# Editing a nanobody against a DUF960 family protein

How do you grip a surface that mixes carboxylates with tyrosine rings and aliphatic side chains? That is the problem at this site on a DUF960 family protein from Mammaliicoccus. Acidic groups need polar partners to replace the water they lose on burial, while their nonpolar neighbors need a close fit. All structures and binding outcomes here are computational estimates, and none has been measured.

Target sequence: MDKYITRRVHNELPLNIQMTLWKMIEMRENDTDNKMPKDYFNIFNLDQKGYTLYVKHKQERPPYEKTWIIPNNISNIPSKVYVIREDDIDCFYFVMLLPNEY

Starting nanobody (VHH): ELQLVESGGGLVQAGGSLTVSCAASGFTFSVRSMGWSRQAPGKERELVAYISMTGNTRYEDTVKGRFTISRDNAKNTLYLQMNSLKPEDTAMYYCARGFRSPGSPPYWGQGTQVTVSG

Computed backbone of the complex, before any changes:
């Protein structure tokens, strides 16, 4: 699974959080028991409460939502991150980007 | 604001060459697949060529070997070099973003007219 990030994601989103978002994508992509159609457009809402980060993974069509809870003490992170799927003839890839880049 | 602005269309004789360009703004061009479509009068819009963010390309069968799609990510510009033009290539040529993404409607520019005479 090919994964890309924008320069702004590289500069503004801590690596451990990037890896968490990728893990959530990979677990959804590898879940052979769940037959719900996948949207190309993945929305991540990041909500820091104390030393806990709530990471909500959403798609709109059809509606899907799952929240992961991880430890985090890093402040001033983006509150929303997008991951989009792009399909090519022989492959597909994901791009992580901020909302103003979409 | 997302914008795709095509240019470089015109009148050219059969057998001639022409390059059309698309200036993109309002999104991160380098991470999106891009393409060209065309629509002749009275016909449906058809894919001509596309190019992925990594440079992989695909062409409609009737233009293979004659047309070349390319991108310049530093200039946010998409190109279509058209060689050995034929009267049947006459159409409005549209730049597109998201042409091959499942579930994503493509975004189109306003188009540039290419007319091949003779």
């Amino acid at each position: 699974m090919d994964k890309y990030i924008t320069r702004r994601v590289h500069n503004e989103l801590p690596l451990n959080i990037q890896m968490t978002l990728w893990k959530m994508i990979e677990m959804r992509e590898n879940d052979t028991d769940n037959k719900m159609p996948k949207d190309y457009f993945n929305i991540f809402n990041l909500d820091q409460k104390g030393y806990t980060l709530y990471v909500k993974h959403k798609q709109e069509r059809p509606p899907y939502e799952k929240t992961w809870i991880i430890p985090n003490n890093i402040s001033n992170i983006p509150s929303k991150v997008y991951v989009i799927r792009e399909d090519d003839i022989d492959c597909f890839y994901f791009v992580m980007l901020l909302p103003n880049e979409y | 604001e997302l914008q795709l602005v095509e240019s470089g269309g015109g009148l050219v004789q059969a057998g001639g060459s022409l390059t059309v360009s698309c200036a993109a703004s309002g999104f991160t061009f380098s991470v999106r697949s891009m393409g060209w479509s065309r629509q002749a009068p009275g016909k449906e819009r058809e894919l001509v060529a596309y190019i992925s963010m990594t440079g992989n390309t695909r062409y409609e069968d009737t233009v293979k070997g004659r047309f070349t799609i390319s991108r310049d990510n530093a200039k946010n510009t998409l190109y279509l070099q058209m060689n050995s033009l034929k009267p049947e290539d006459t159409a409005m040529y549209y730049c597109a973003r998201g042409f091959r993404s499942p579930g994503s409607p493509p975004y189109w520019g306003q188009g540039t007219q290419v007319t091949v005479s003779g």

Numbering runs sequentially along each chain, with no antibody scheme. Initially, the binder's CDR1 loop meets target Ile84, Glu86, Val95 and Glu101. CDR2 covers target Tyr4, Asp88, Ile89 and Tyr93, and CDR3 rests against target Tyr40 and Asp87. Each round edits the parent sequence, meaning the best design so far, which changes only when a variant beats it.

## Round 1: Thr54Lys

Thr54Lys — predicted call: better. The CDR2 threonine only grazes target Tyr4. Lysine lies against that ring and reaches target Asp2 to form a salt bridge, so its length and charge probably both help. Elsewhere, binder Thr28 gains a hydrogen bond to target Glu101, and binder Arg97 gains one to the backbone of target Tyr102. The edit is kept.

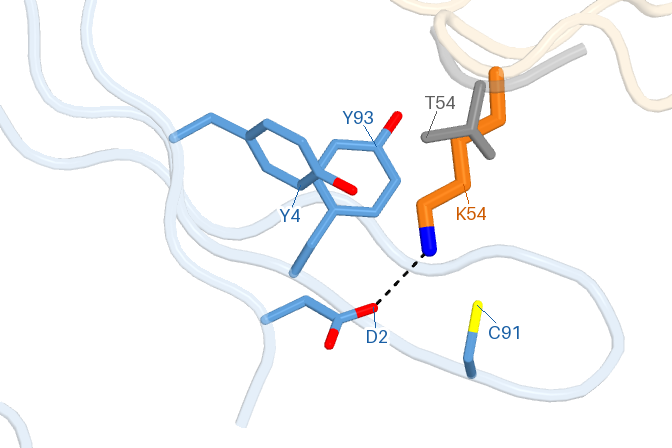
Thr54Lys beside target Asp2, Tyr4 and Tyr93, with the old side chain gray, the new one orange and target residues blue. Dashes in these pictures mark polar contacts in a single prediction; a bond that most other predictions lack is treated as absent in the text.

## Round 2: Met53Leu + Arg58Gln

In simulations of the complex, the Met53Leu + Arg58Gln variant is predicted to bind far more favorably than the parent sequence. Leucine preserves methionine's packing against target Tyr4 and Tyr93, and its backbone regains a hydrogen bond to Tyr93 seen in the starting design. Also in CDR2, glutamine gives up arginine's faint contact with target Ile89. Binder Thr28 and Val31 gain packing on target Glu101 and Thr6, respectively, and binder Arg100 pairs backbones with target Asp87.

The less flexible leucine may seat the loop better, but neither edit is tested alone. Both carry forward.

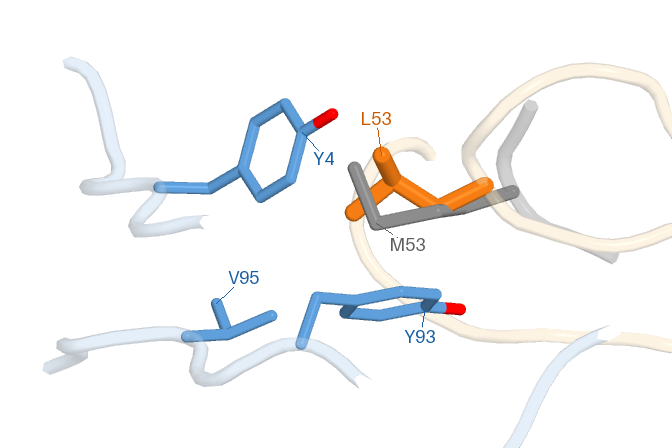
Met53Leu with target Tyr4, Tyr93 and Val95.

## Round 3: Phe27Trp

Basically, Phe27Trp pushes predicted binding downward. Either ring at this CDR1 position merely brushes target Glu101 and Tyr102, and binder Arg32 actually gains packing on target Glu86. The contacts don't explain the loss, though the larger indole may fit poorly within the loop.

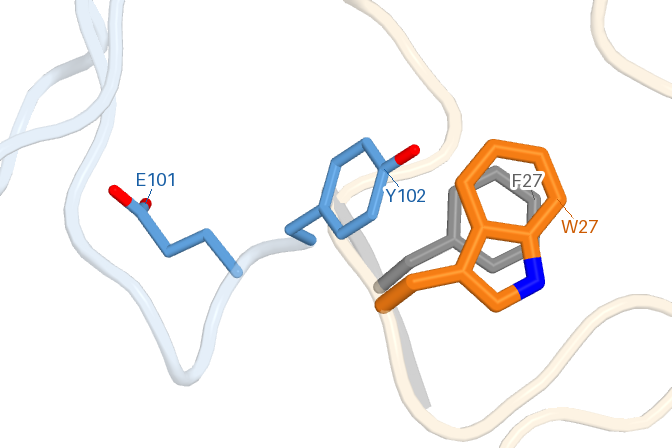
Phe27Trp near target Glu101 and Tyr102.

## Round 4: Tyr50Lys

Tyr50Lys — predicted call: about the same. The CDR2 tyrosine hydrogen-bonds to target Asp88, whereas lysine finds no lasting partner. That bond appears dispensable, and a positive charge near an acidic loop does not guarantee a salt bridge. The parent sequence keeps Tyr50.

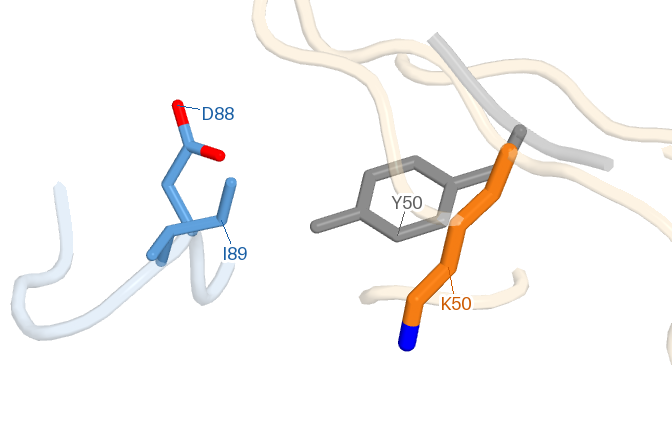
Tyr50Lys near target Asp88 and Ile89.

## Round 5: Thr28Asn + Arg97Trp

When modelled with the target, Thr28Asn + Arg97Trp binds far less favorably than the parent sequence. Beforehand, Thr28 in CDR1 holds target Glu101 through hydrogen bonds and packing, and Arg97 in CDR3 bonds to the backbone of target Tyr102. The variant cannot be placed reliably, so its contacts are unknown. It plausibly loses its hold on the target's C-terminal end, but either edit could be responsible.

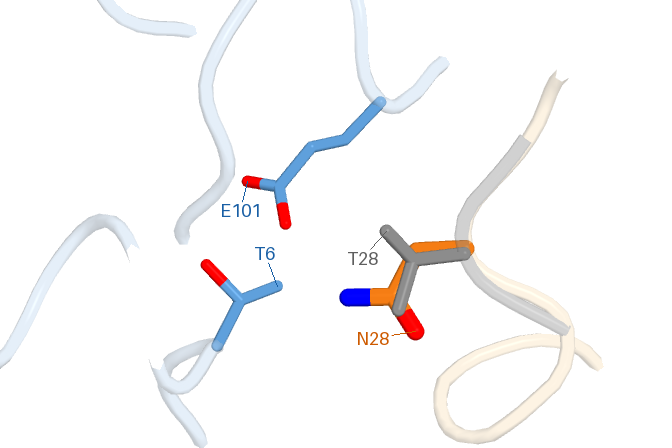
Thr28Asn near target Thr6 and Glu101, with the variant laid onto the earlier design's pose.

## Round 6: Lys54His

Basically, Lys54His sends expected binding sharply downward. Histidine hydrogen-bonds to target Tyr4 and Asp88 and lies against target Tyr4 and Tyr93. However, the salt bridge to target Asp2 disappears, as does binder Leu53's backbone bond to target Tyr93. The new contacts of a shorter, mostly neutral side chain apparently cannot make up for them.

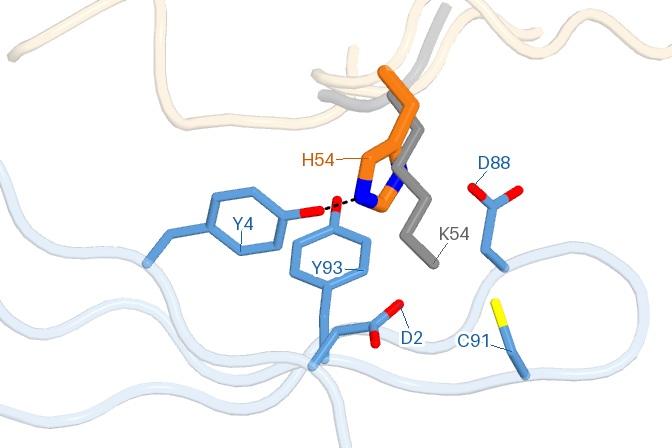
Lys54His among target Asp2, Tyr4, Asp88 and Tyr93.

## Round 7: Asn56Ser + Arg100Gly

Asn56Ser + Arg100Gly — computed call: worse. In CDR2, serine retains the hydrogen bond to target Asp88 but loses asparagine's packing against Asp88 and Ile89. In CDR3, glycine preserves the backbone pairing with target Asp87 but lacks arginine's additional bond to that backbone. Binder Thr28's packing and Leu53's backbone bond also go. Both edits trim contacts, so this round cannot apportion the loss.

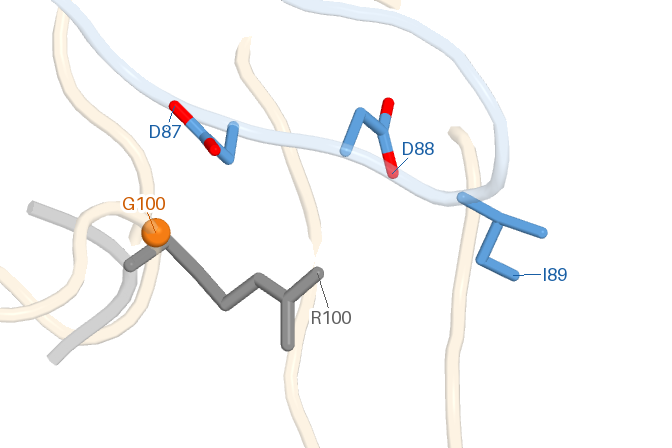
Arg100Gly beside target Asp87, Asp88 and Ile89.

## Round 8: Asn56Ser

In simulations, the variant with Asn56Ser alone is predicted to bind less favorably than the parent sequence. Again the hydrogen bond to target Asp88 survives, while packing on that loop and binder Leu53's backbone bond are lost. Asparagine's extra bulk seems useful. This edit could account for the previous result, although that does not prove Arg100Gly harmless.

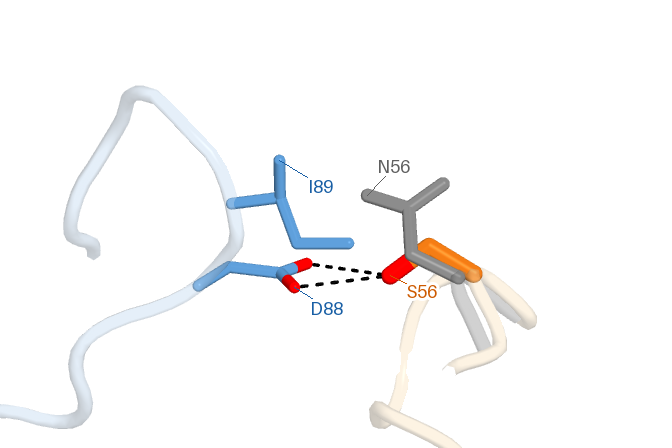
Asn56Ser beside target Asp88 and Ile89.

## Round 9: Arg100Phe

Basically, Arg100Phe drives predicted binding far downward. Arginine's hydrogen bonds to the backbone of target Asp87 give way to a glancing contact. Binder Thr28, Leu53 and Asn56 lose contacts too, despite new packing by binder Arg32 and Pro105. Since even glycine keeps the backbone pairing, the bulky nonpolar ring probably sits badly against this acidic loop.

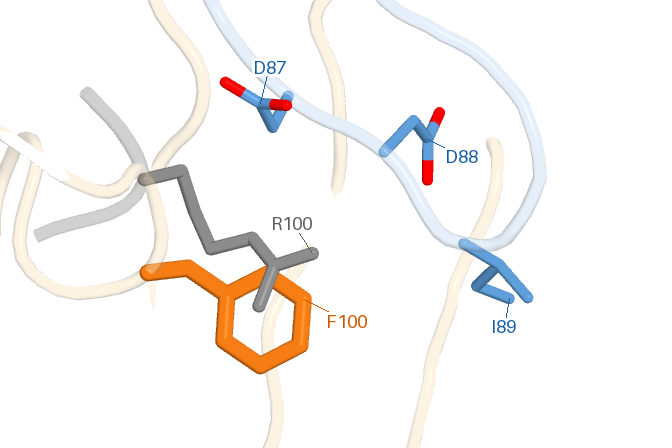
Arg100Phe with target Asp87, Asp88 and Ile89.

## Round 10: Leu53Ile

Leu53Ile — predicted call: much worse. Both isomers rest against target Tyr4 and Tyr93, but isoleucine loses the backbone hydrogen bond to Tyr93, and binder Thr28 stops packing on target Glu101. Isoleucine branches right next to the backbone, unlike leucine or methionine, which may distort the loop even though hydrophobicity hardly changes.

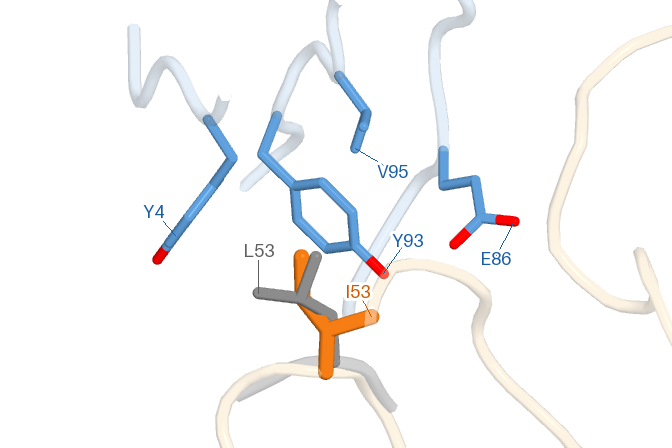
Leu53Ile with target Tyr4, Glu86, Tyr93 and Val95.

## Round 11: Gly26Trp

In the modelled complex, Gly26Trp binds far less favorably than the parent sequence. Both residues only skim target Asn100 and Tyr102. The losses lie elsewhere: binder Thr28's packing on target Glu101, and the hydrogen bonds from binder Tyr50 and Arg97. Glycine may permit a CDR1 shape that tryptophan cannot easily adopt.

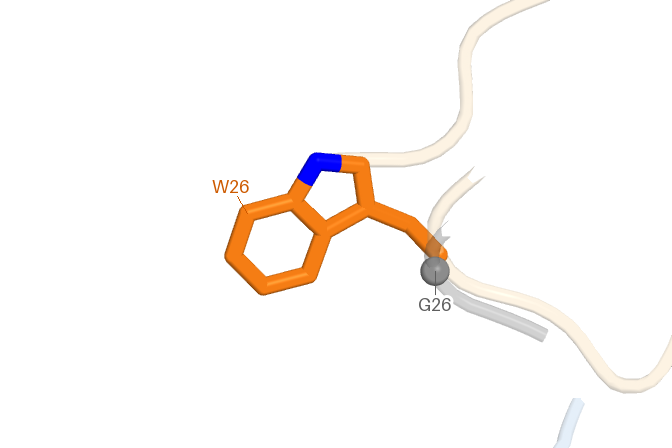
Gly26Trp, with no target residue close enough to be drawn.

## Round 12: Phe27Ile

Basically, Phe27Ile pushes computed binding steeply downward. Isoleucine still grazes target Glu101 but no longer reaches Tyr102. Binder Thr28 and Arg97 lose hydrogen bonds to those residues, and binder Val31 comes away from target Thr6. Such scattered effects suggest that phenylalanine supports the shape of CDR1.

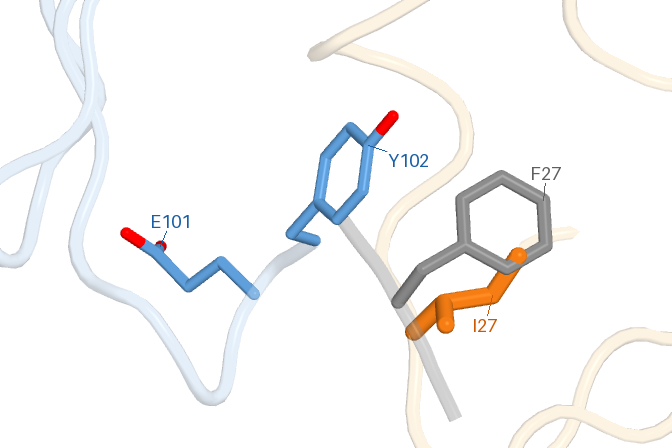
Phe27Ile near target Glu101 and Tyr102.

## Round 13: Arg32Gln

Arg32Gln — predicted call: worse. This CDR1 arginine lies against target Ile84 and forms a salt bridge with Glu86 on the same strand. Glutamine does neither, only brushing target Leu97 and Tyr102, and binder Ser33 and Leu53 lose backbone bonds. It likely lacks both the reach and the charge required.

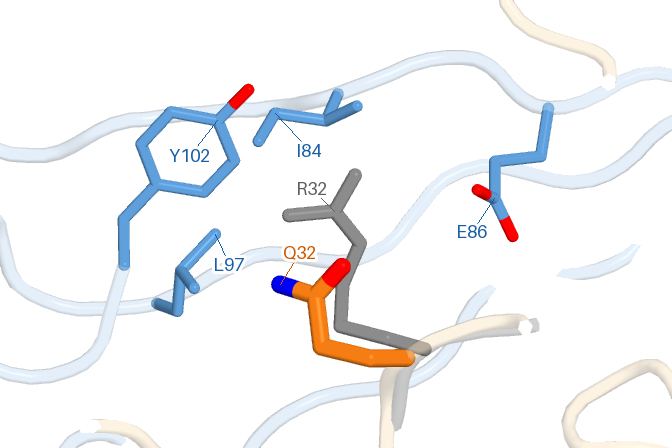
Arg32Gln among target Ile84, Glu86, Leu97 and Tyr102.

## Round 14: Ser52Thr

In simulations, the Ser52Thr variant is expected to bind about as favorably as the parent sequence. Either CDR2 side chain offers a hydroxyl, and the hydrogen bond to target Asp88 persists. Threonine adds packing on that residue with no evident benefit, so Ser52 stays.

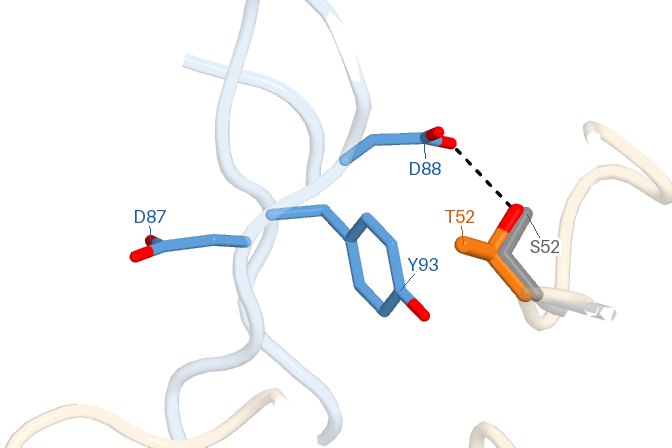
Ser52Thr beside target Asp87, Asp88 and Tyr93.

## Round 15: Arg32Leu

Basically, Arg32Leu moves expected binding downward. Leucine settles against target Tyr102, abandoning Ile84 and the Glu86 salt bridge. CDR3 packing rearranges, and binder Tyr50 loses its bond to target Asp88. With polar and nonpolar replacements both falling short, arginine's long, charged side chain looks important.

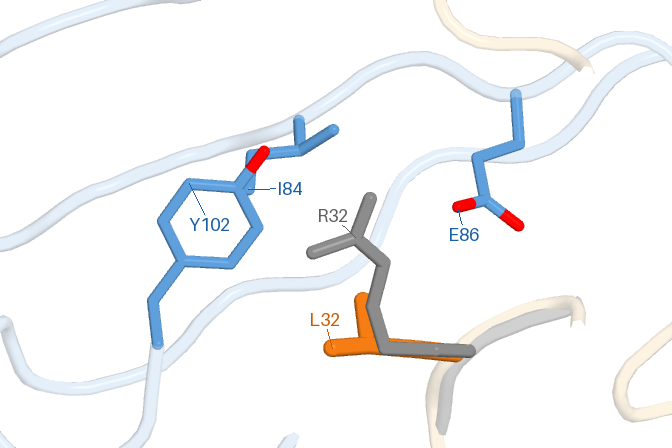
Arg32Leu with target Ile84, Glu86 and Tyr102.

## Round 16: Ser33Arg

Ser33Arg — computed call: much worse. This CDR1 serine bonds to target Glu86 through both backbone and side chain. Arginine keeps the backbone bond, but its side chain goes to the backbone of target Asp87. Binder Arg100 loses its backbone pairing there, and binder Tyr50 lets go of target Asp88. The larger residue seems to crowd an existing network.

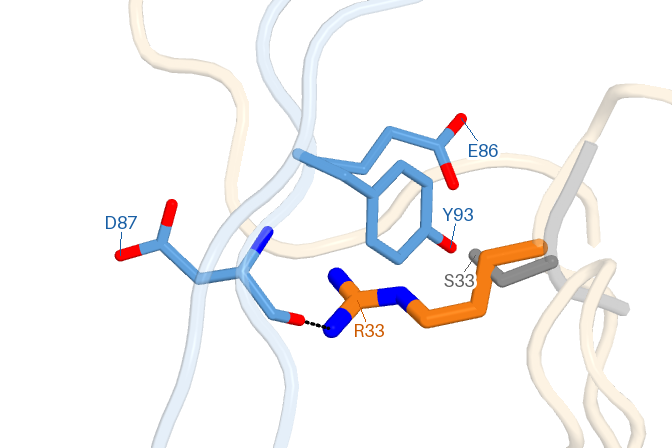
Ser33Arg beside target Glu86, Asp87 and Tyr93.

## Round 17: Gln58His

When modelled with the target, Gln58His binds more favorably than the parent sequence. Neither CDR2 residue touches the target consistently, so direct contacts don't explain the gain. Binder Ser33 acquires a hydrogen bond to target Tyr93 while binder Tyr50 loses its bond to target Asp88, suggesting a subtle repositioning. His58 joins the parent sequence.

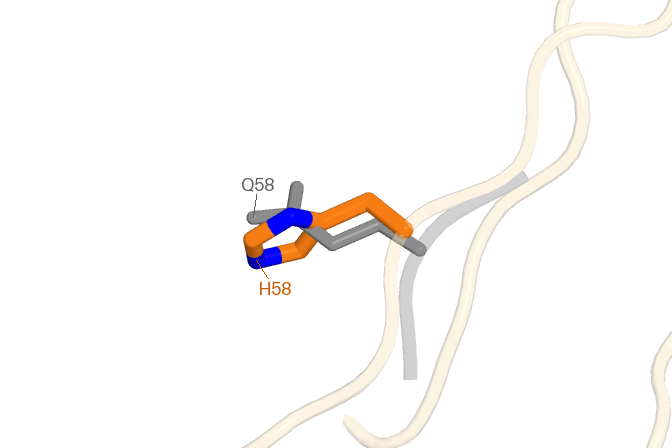
Gln58His, with no target residue near enough to be drawn.

## Round 18: Tyr50His

Basically, Tyr50His pushes predicted binding far downward. Tyrosine now only skims target Asp88 and Ile89, and histidine similarly skims Asp87 and Asp88. Binder His58 gains packing on target Ile89, but binder Arg100 loses its bonds to target Asp87, and binder Asn56 its packing on target Asp88. Since lysine is tolerated in an earlier parent sequence, histidine's effect on neighbors may matter more than the missing tyrosine.

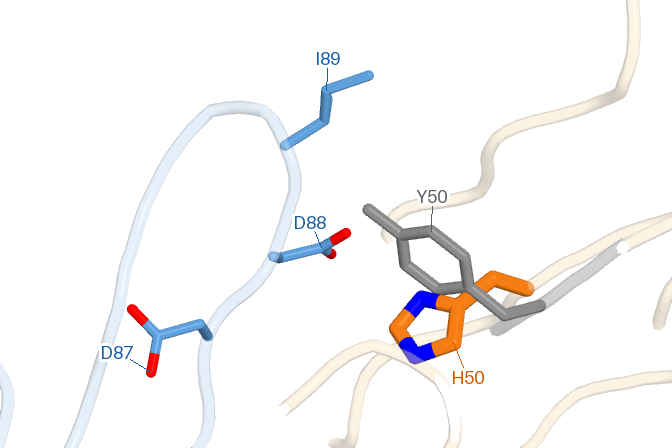
Tyr50His near target Asp87, Asp88 and Ile89.

## Round 19: Phe27Val

Phe27Val — predicted call: much worse. In this parent sequence phenylalanine rests on target Tyr102, whereas valine contacts target Glu101. Binder Thr28 loses its hydrogen bonds to Glu101, and fresh packing by binder Thr28, Arg32 and Lys54 evidently does not compensate. The phenyl ring again appears to position CDR1.

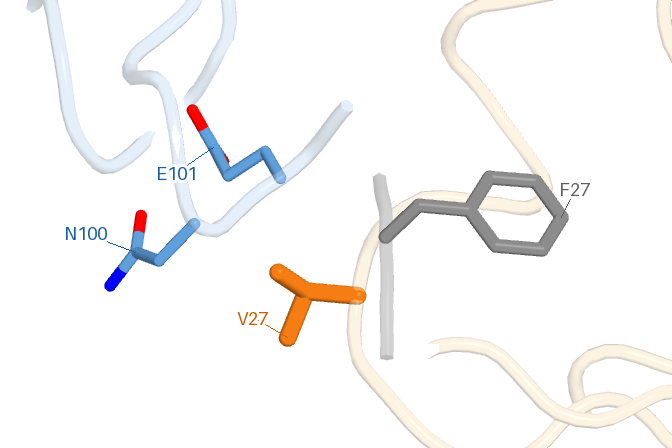
Phe27Val near target Asn100 and Glu101, with the old binder laid onto the new pose.

## The resulting design

The best design combines Met53Leu + Thr54Lys + Arg58His, the last by way of glutamine. It is predicted to bind far better than the start, with a confidently modelled interface.

Final sequence: ELQLVESGGGLVQAGGSLTVSCAASGFTFSVRSMGWSRQAPGKERELVAYISLKGNTHYEDTVKGRFTISRDNAKNTLYLQMNSLKPEDTAMYYCARGFRSPGSPPYWGQGTQVTVSG

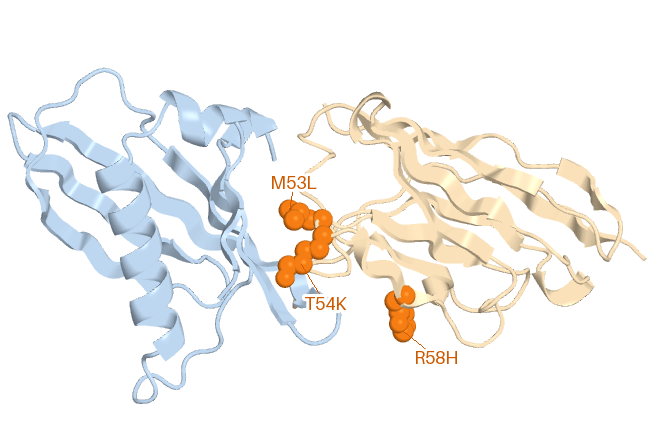
The whole final complex, with the target pale blue, the binder pale orange and side chains that differ from the start as orange spheres.

## What this target wants

The predictions favor long, positive side chains where they can both pack and reach a carboxylate: binder Lys54 at target Tyr4 and Asp2, and binder Arg32 at target Ile84 and Glu86. Leucine at binder position 53 suits the patch formed by target Tyr4 and Tyr93.

Along the target's acidic stretch from Glu86 to Asp88, they favor well-placed hydrogen bonds from the binder: a small serine at 33, serine or threonine at 52, asparagine at 56 and the backbone of Arg100. Binder Thr28 and Arg97 hold the target's C-terminal end, apparently supported by Gly26 and Phe27 in CDR1. Binder His58 is favored without an obvious direct role.

On the binder, the predictions argue against beta branching at 53, histidine at 50 or 54, a neutral residue at 32, shortening 56, and added bulk at 26 or 33. They also disfavor phenylalanine at 100 and either larger or aliphatic replacements for Phe27. Even on this acidic surface, extra positive charge appears to help only where it has room and a partner within reach.